Side-chain replacements in a minibinder against a Parabacteroides nucleotidyltransferase

The target is a nucleotidyltransferase family protein from Parabacteroides, possibly just one domain of it. The site spans a helix, a strand and nearby loops, with nonpolar side chains flanked by charged ones.

Target sequence: MKSLQEIIEILRIYKQETSTKYGIRKLGIFGSVARGEQTPNSDLDIFVDIQVPNPYILGDIHDDLEERTGYKIDLLRLRDNLNSLLYKNIQKDGILV

Starting binder, 93 residues: QEELFEEFFRGGGGGGDDSELKVLEKKKEKLEKEYKNLKEEFKDLEKRFEKIEKDNPELSPIAKIALKAVRLMIYGVDFQISEVEDEIEAAEQ

Modelled complex:
Amino acid sequence: MKSLQEIIEILRIYKQETSTKYGIRKLGIFGSVARGEQTPNSDLDIFVDIQVPNPYILGDIHDDLEERTGYKIDLLRLRDNLNSLLYKNIQKDGILV
Amino acid sequence: QEELFEEFFRGGGGGGDDSELKVLEKKKEKLEKEYKNLKEEFKDLEKRFEKIEKDNPELSPIAKIALKAVRLMIYGVDFQISEVEDEIEAAEQ
């Protein structure tokens, strides 16, 4: 189980390496890991904002982050008009890298 | 034929732009529900495969392929939501 700071650093480096390639505008963590409440079996909840909403880009980002972090990844693409409850949870607990 | 022409020329029906926006918003709502349902089905399928793989580890590659296919379906619905969002934005202009 990685610390929150280790996960943040992995994502920060990943974003630096791939943001131009994938058009990543925002990348971050939310959910139990971001709240410091993770267990050994916790999924890593990731939000991403990409310039072009391409399913294959999302698939590549998912696979890359699973490999780098060793966590099961739950990847959410941010949208304008995202469901307000989900958006509020990201605003409340989210950590932007 | 006359209905086709009306559709093509936005044939004089009341509430033109407002009616279009309501149709698009309902389409988006359906897609968001489908997205949520697929994510729930993915998690259920993931748990089922974990149980099967515990007793049948040789099936792990097949399970990974199946889960990846469902994940791409979820991202496909996400793309469809983006297409509808673009249509809504265009209709609001």

Every structure and outcome here is computed, and nothing said about binding has been measured.

The binder's third helix lies across the target's Pro53, Pro55, Leu58, Gly59 and His62, while its second helix adds salt bridges. Each candidate is made from, and compared with, the template, meaning the best design so far.

Problem. How does K43G+Y75L compare with the starting binder?

Solution. It ranks far lower, with no reliable predicted placement. In the template's second helix, Lys43 forms a salt bridge with target Asp43, and in its third, Tyr75 covers target Pro55, Leu58 and Gly59. Glycine can destabilize a helix and leucine lacks a broad ring, so either replacement could be responsible.

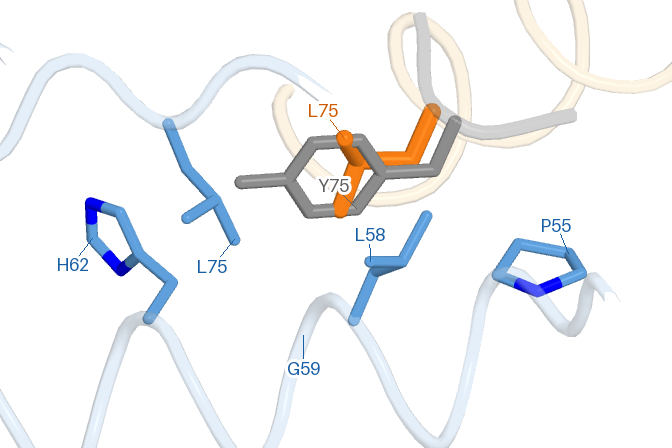
Y75L near target Pro55, Leu58 and Gly59, with the old side chain gray, the new one orange and target residues blue. Dashes in these pictures mark polar contacts in a single prediction; the text counts only contacts that most of the models share.

Problem. What does E32Q+E50K do?

Solution. The ranking hardly moves, and the template stays. These second-helix positions give up salt bridges to target Arg79 and Lys72, respectively. The binder shifts, its Lys39 and Lys43 lose their bridges too, and its Leu72 meets target Tyr56. These outlying charge pairs seem dispensable, perhaps because water competes for them.

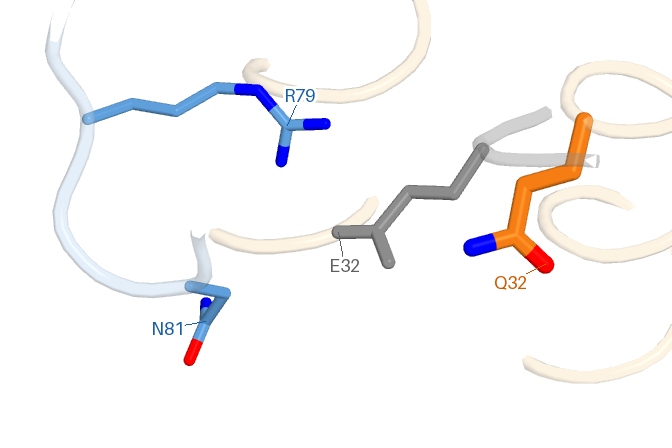
E32Q beside target Arg79 and Asn81.

Problem. How does I81D+E85Y fare?

Solution. It ranks far worse, and the prediction finds no dependable pose. Both third-helix positions originally engage target Arg79, Ile81 through nonpolar contact and Glu85 through charge. Removing both interactions may be too much, even with a new aspartate nearby.

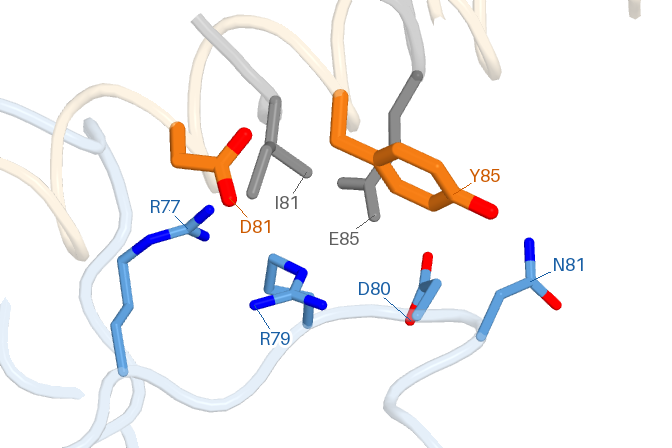
I81D+E85Y laid onto the earlier pose, near target Arg77, Arg79 and Asn81.

Problem. Where does E32Q+E46F rank?

Solution. It comes out far behind in the prediction. Binder Phe46, in the second helix, rests against target Lys72 where glutamate formed a salt bridge. The pose shifts, and binder Lys43 and Glu50 lose their bridges. Gln32 again makes no lasting contact, but was tolerated earlier, so suspicion falls on the phenylalanine.

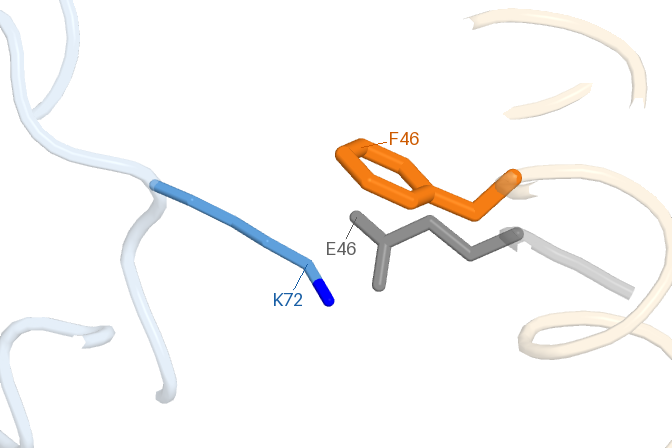
E46F beside target Lys72.

Problem. What happens with Y75V+E85K?

Solution. This candidate ranks far lower and cannot be placed with confidence. Valine offers much less surface than binder Tyr75 for covering target Pro55, Leu58 and Gly59. Lysine puts a positive charge where binder Glu85 paired with target Arg79. Either could account for the drop.

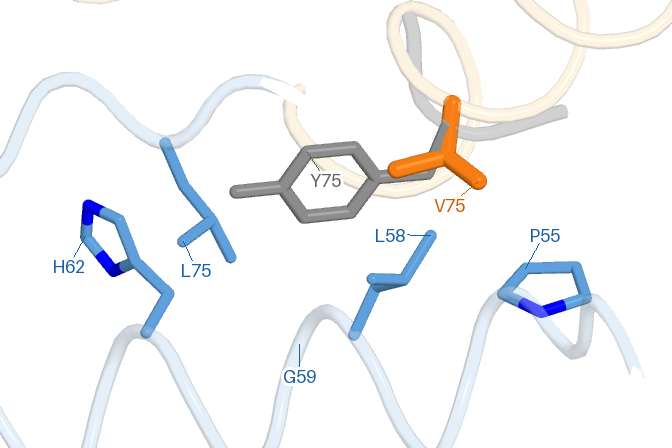
Y75V near target Pro55, Leu58 and Gly59.

Problem. What is the effect of L72V+G76A?

Solution. It ranks higher and becomes the template. In the third helix, Leu72 only grazed target Pro55 and Gly59, and Gly76 only grazed Pro55. Now binder Val72 sits against target Pro55 and Tyr56, and binder Ala76 against Pro55. The pose shifts, bringing binder Lys68 to target Gly59 and Asp60 while several second-helix bridges disappear. A closer fit around the proline, and alanine's preference for helices, plausibly explain the pair's gain.

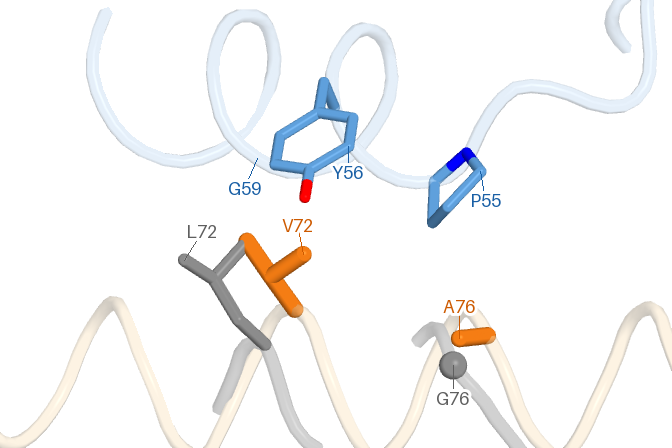
L72V+G76A near target Pro55, Tyr56 and Gly59.

Problem. How does E46Y+I81A compare with this template?

Solution. It ranks far worse. Binder Glu46 had paired with target Lys72 and binder Ile81 had brushed target Arg79, but neither new residue keeps a steady contact. Binder Asp78 also loses its hold on target Arg77 and Arg79, which new bridges from binder Glu50 and Arg71 apparently cannot offset.

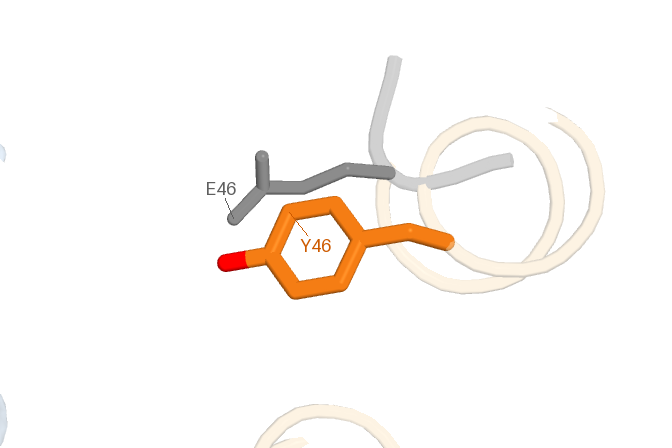
E46Y with the old binder laid onto the new pose and no target residue close enough to draw.

Problem. What follows from K68I+R71Q?

Solution. The candidate falls far behind in the prediction. On the third helix, Ile68 loses lysine's contact with target Gly59 and its bridges to Asp60 and Asp63, while Gln71 keeps arginine's hydrogen bond and contact with target His62. Binder Val72 leaves target Pro55, and binder Glu46 trades target Lys72 for a like-charged neighbor, Glu66. Removing both positive charges beside an acidic surface may unsettle the pose.

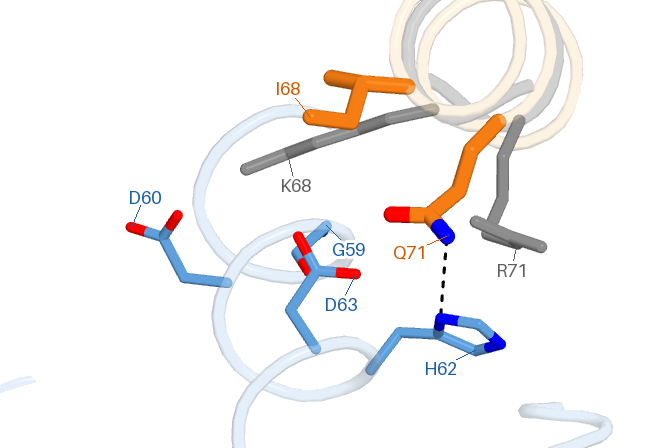
K68I+R71Q near target Gly59, Asp60, His62 and Asp63.

Problem. How does E25R+Y75F rank?

Solution. It ranks about level, so the template is unchanged. Binder position 25, in the second helix, has no steady target contact either way. Binder Phe75 retains tyrosine's contacts with target Pro55, Leu58 and Gly59 and also reaches target Leu75. The ring seems to do the work without the hydroxyl.

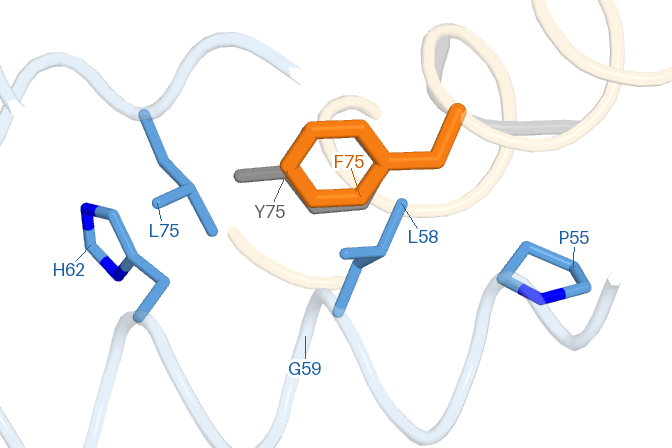
Y75F near target Pro55, Leu58, Gly59 and Leu75.

Problem. What does R71I+F79Q do?

Solution. It ties with the template, which is kept. Binder Ile71 touches target His62 without arginine's hydrogen bond. Further along the third helix, Phe79 had contacted target Ile50, Pro53, Asn54, Pro55, Leu58 and Arg77, whereas Gln79 just hydrogen-bonds to the backbone of Pro53. Binder Glu46 loses its bridge, and binder Lys39 and Lys43 regain theirs. The contacts do not fully explain why so much lost packing costs so little.

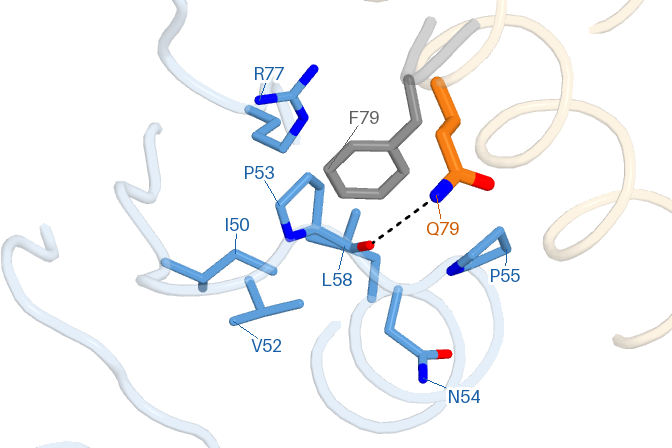
F79Q near target Ile50, Pro53, Pro55 and Arg77.

Problem. How does S82M+E85Q fare?

Solution. It ranks far lower. In the third helix, Met82 leans on target Arg79 but loses serine's hydrogen bond to target Arg77. Binder Gln85 keeps neither glutamate's bridge to target Arg79 nor its contacts with Asn81. Binder Asp78 also releases target Arg77, suggesting that these polar interactions support one another.

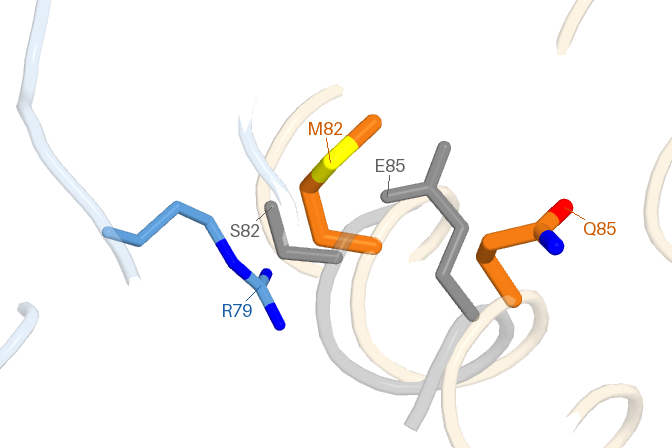
S82M+E85Q near target Arg79, with the old binder laid onto the new pose.

Problem. Where does F79I+E85D rank?

Solution. It comes out ahead in the prediction, and both replacements are carried forward. Binder Ile79 keeps target Pro53, Asn54, Pro55 and Arg77 but no longer reaches Ile50 or Leu58. Binder Asp85 retains the bridge to target Arg79 and still touches Asn81, without the hydrogen bond. Binder Asp78 loses a backbone hydrogen bond to target Arg77. Shorter side chains with similar chemistry may fit more comfortably, though the contacts show no clear cause and neither replacement is tested alone.

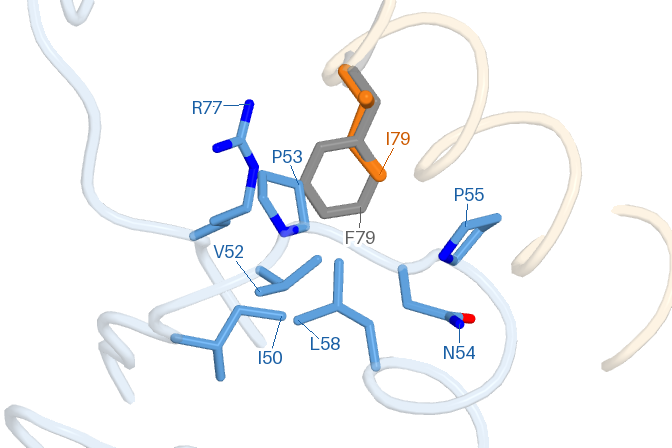
F79I near target Pro53, Asn54, Pro55 and Arg77.

Problem. What is the effect of G14Q+Y75F?

Solution. The ranking is essentially unchanged, and the template stands. Binder position 14 lies in a loop and makes no steady target contact before or after. Binder Phe75 again adds target Leu75 to tyrosine's contacts, supporting the view that either ring serves.

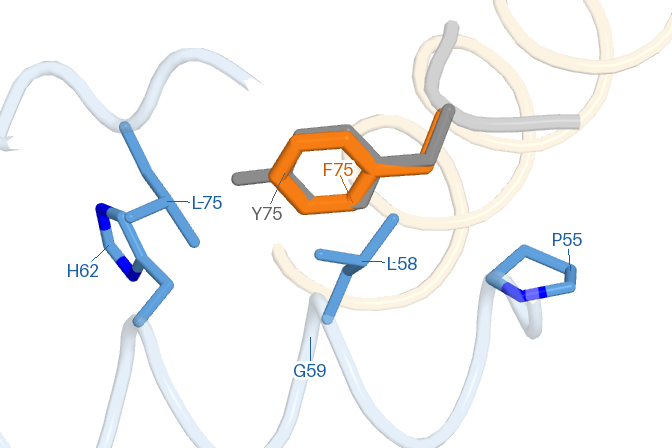
Y75F beside target Pro55, Leu58, Gly59 and Leu75.

Problem. How does R71Q+D85N compare?

Solution. It ranks worse. Binder Gln71 preserves the interactions with target His62, while binder Asn85 still touches target Asn81 but cannot form a salt bridge with Arg79. As in the earlier R71Q candidate, binder Glu46 leaves target Lys72 and approaches Glu66. Binder Lys68 also loses some packing. Either lost charge could contribute.

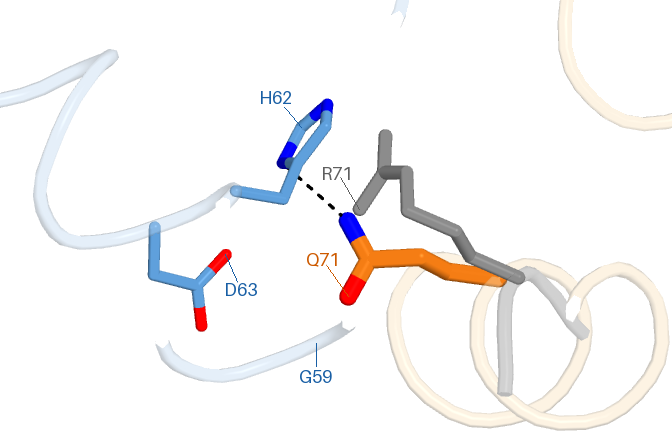
R71Q near target Gly59, His62 and Asp63.

Problem. What happens with K68G+V72M?

Solution. It ranks about the same and is not adopted. Binder Gly68 drops lysine's contacts with target Gly59, Asp60 and Asp63. Binder Met72 touches target Pro55 and Tyr56 as valine did, although binder Ala76 leaves the proline. Lysine's bridges therefore look optional, at least alongside methionine, and their loss alone may not explain the K68I+R71Q result.

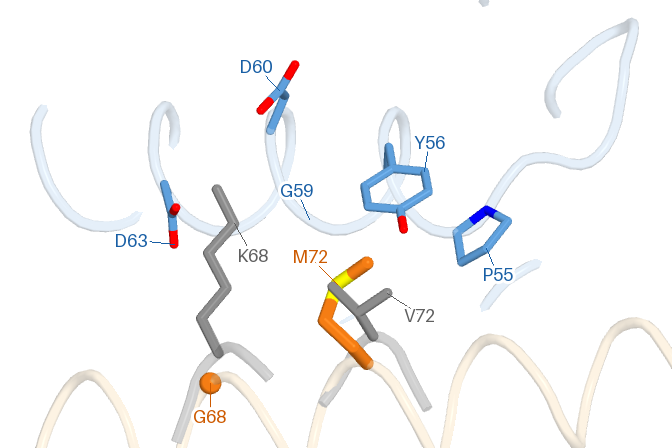
K68G+V72M near target Pro55, Tyr56, Asp60 and Asp63.

Problem. How does R71E+I79K fare?

Solution. It ranks far worse, with no trustworthy placement. Binder Arg71 had engaged target His62, and glutamate there brings negative charge toward target Asp63. Lysine replaces binder Ile79 beside the target's prolines and positive Arg77. Since uncharged replacements were tolerated together at these positions, mismatched charge is a plausible cause.

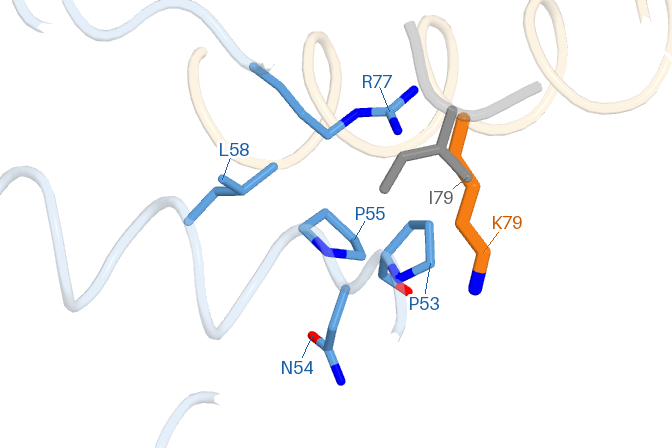
I79K laid onto the earlier pose, near target Pro53, Pro55 and Arg77.

Problem. What does Y75R+I79V do?

Solution. It comes out far behind in the prediction. Binder Arg75 touches target Pro55, Leu58 and His62 but leaves Gly59. Binder Val79 keeps target Pro53 and Pro55 but loses Asn54 and Arg77, and binder Lys68 loses packing and its bridge to target Asp60. A flexible, charged side chain probably covers this nonpolar patch less well than a ring, though the smaller valine may share the blame.

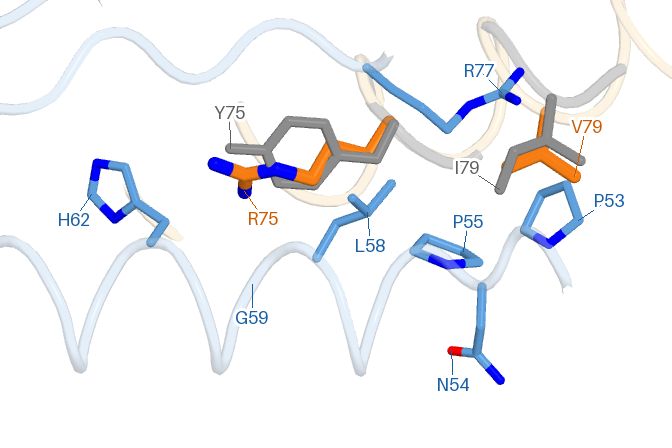
Y75R+I79V near target Pro53, Pro55, Leu58 and His62.

The best design overall carries L72V+G76A+F79I+E85D. It ranks higher than the starting binder, and its interface is predicted with confidence.

Final sequence: QEELFEEFFRGGGGGGDDSELKVLEKKKEKLEKEYKNLKEEFKDLEKRFEKIEKDNPELSPIAKIALKAVRVMIYAVDIQISEVDDEIEAAEQ

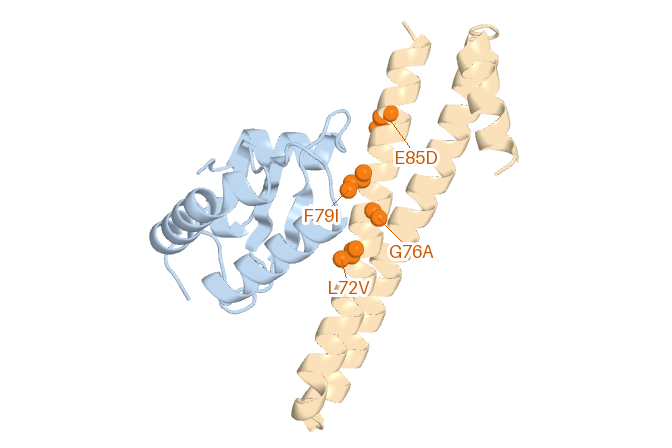
The final complex, with the target pale blue, the binder pale orange and side chains that differ from the start as orange spheres.

The predictions favor a binder whose third helix fits closely around target Pro55. Binder position 75 suits an aromatic ring, tyrosine or phenylalanine, over target Pro55, Leu58 and Gly59. Around it, they favor valine or methionine at binder position 72, alanine at 76 and isoleucine at 79, although these were only tested in pairs.

At the target's Arg77 and Arg79, the predictions favor binder Asp78, the small hydrogen-bonding Ser82 and an acid at position 85, with Ile81 retained. Binder Arg71 suits target His62, though isoleucine is tolerated in one combination. Binder Lys68 and most second-helix salt bridges appear less important.

The replacements to avoid, each seen only alongside another, are a nonaromatic residue at binder position 75, loss of the acid at 85, an aromatic at 46, glutamine or glutamate at 71, and lysine at 79.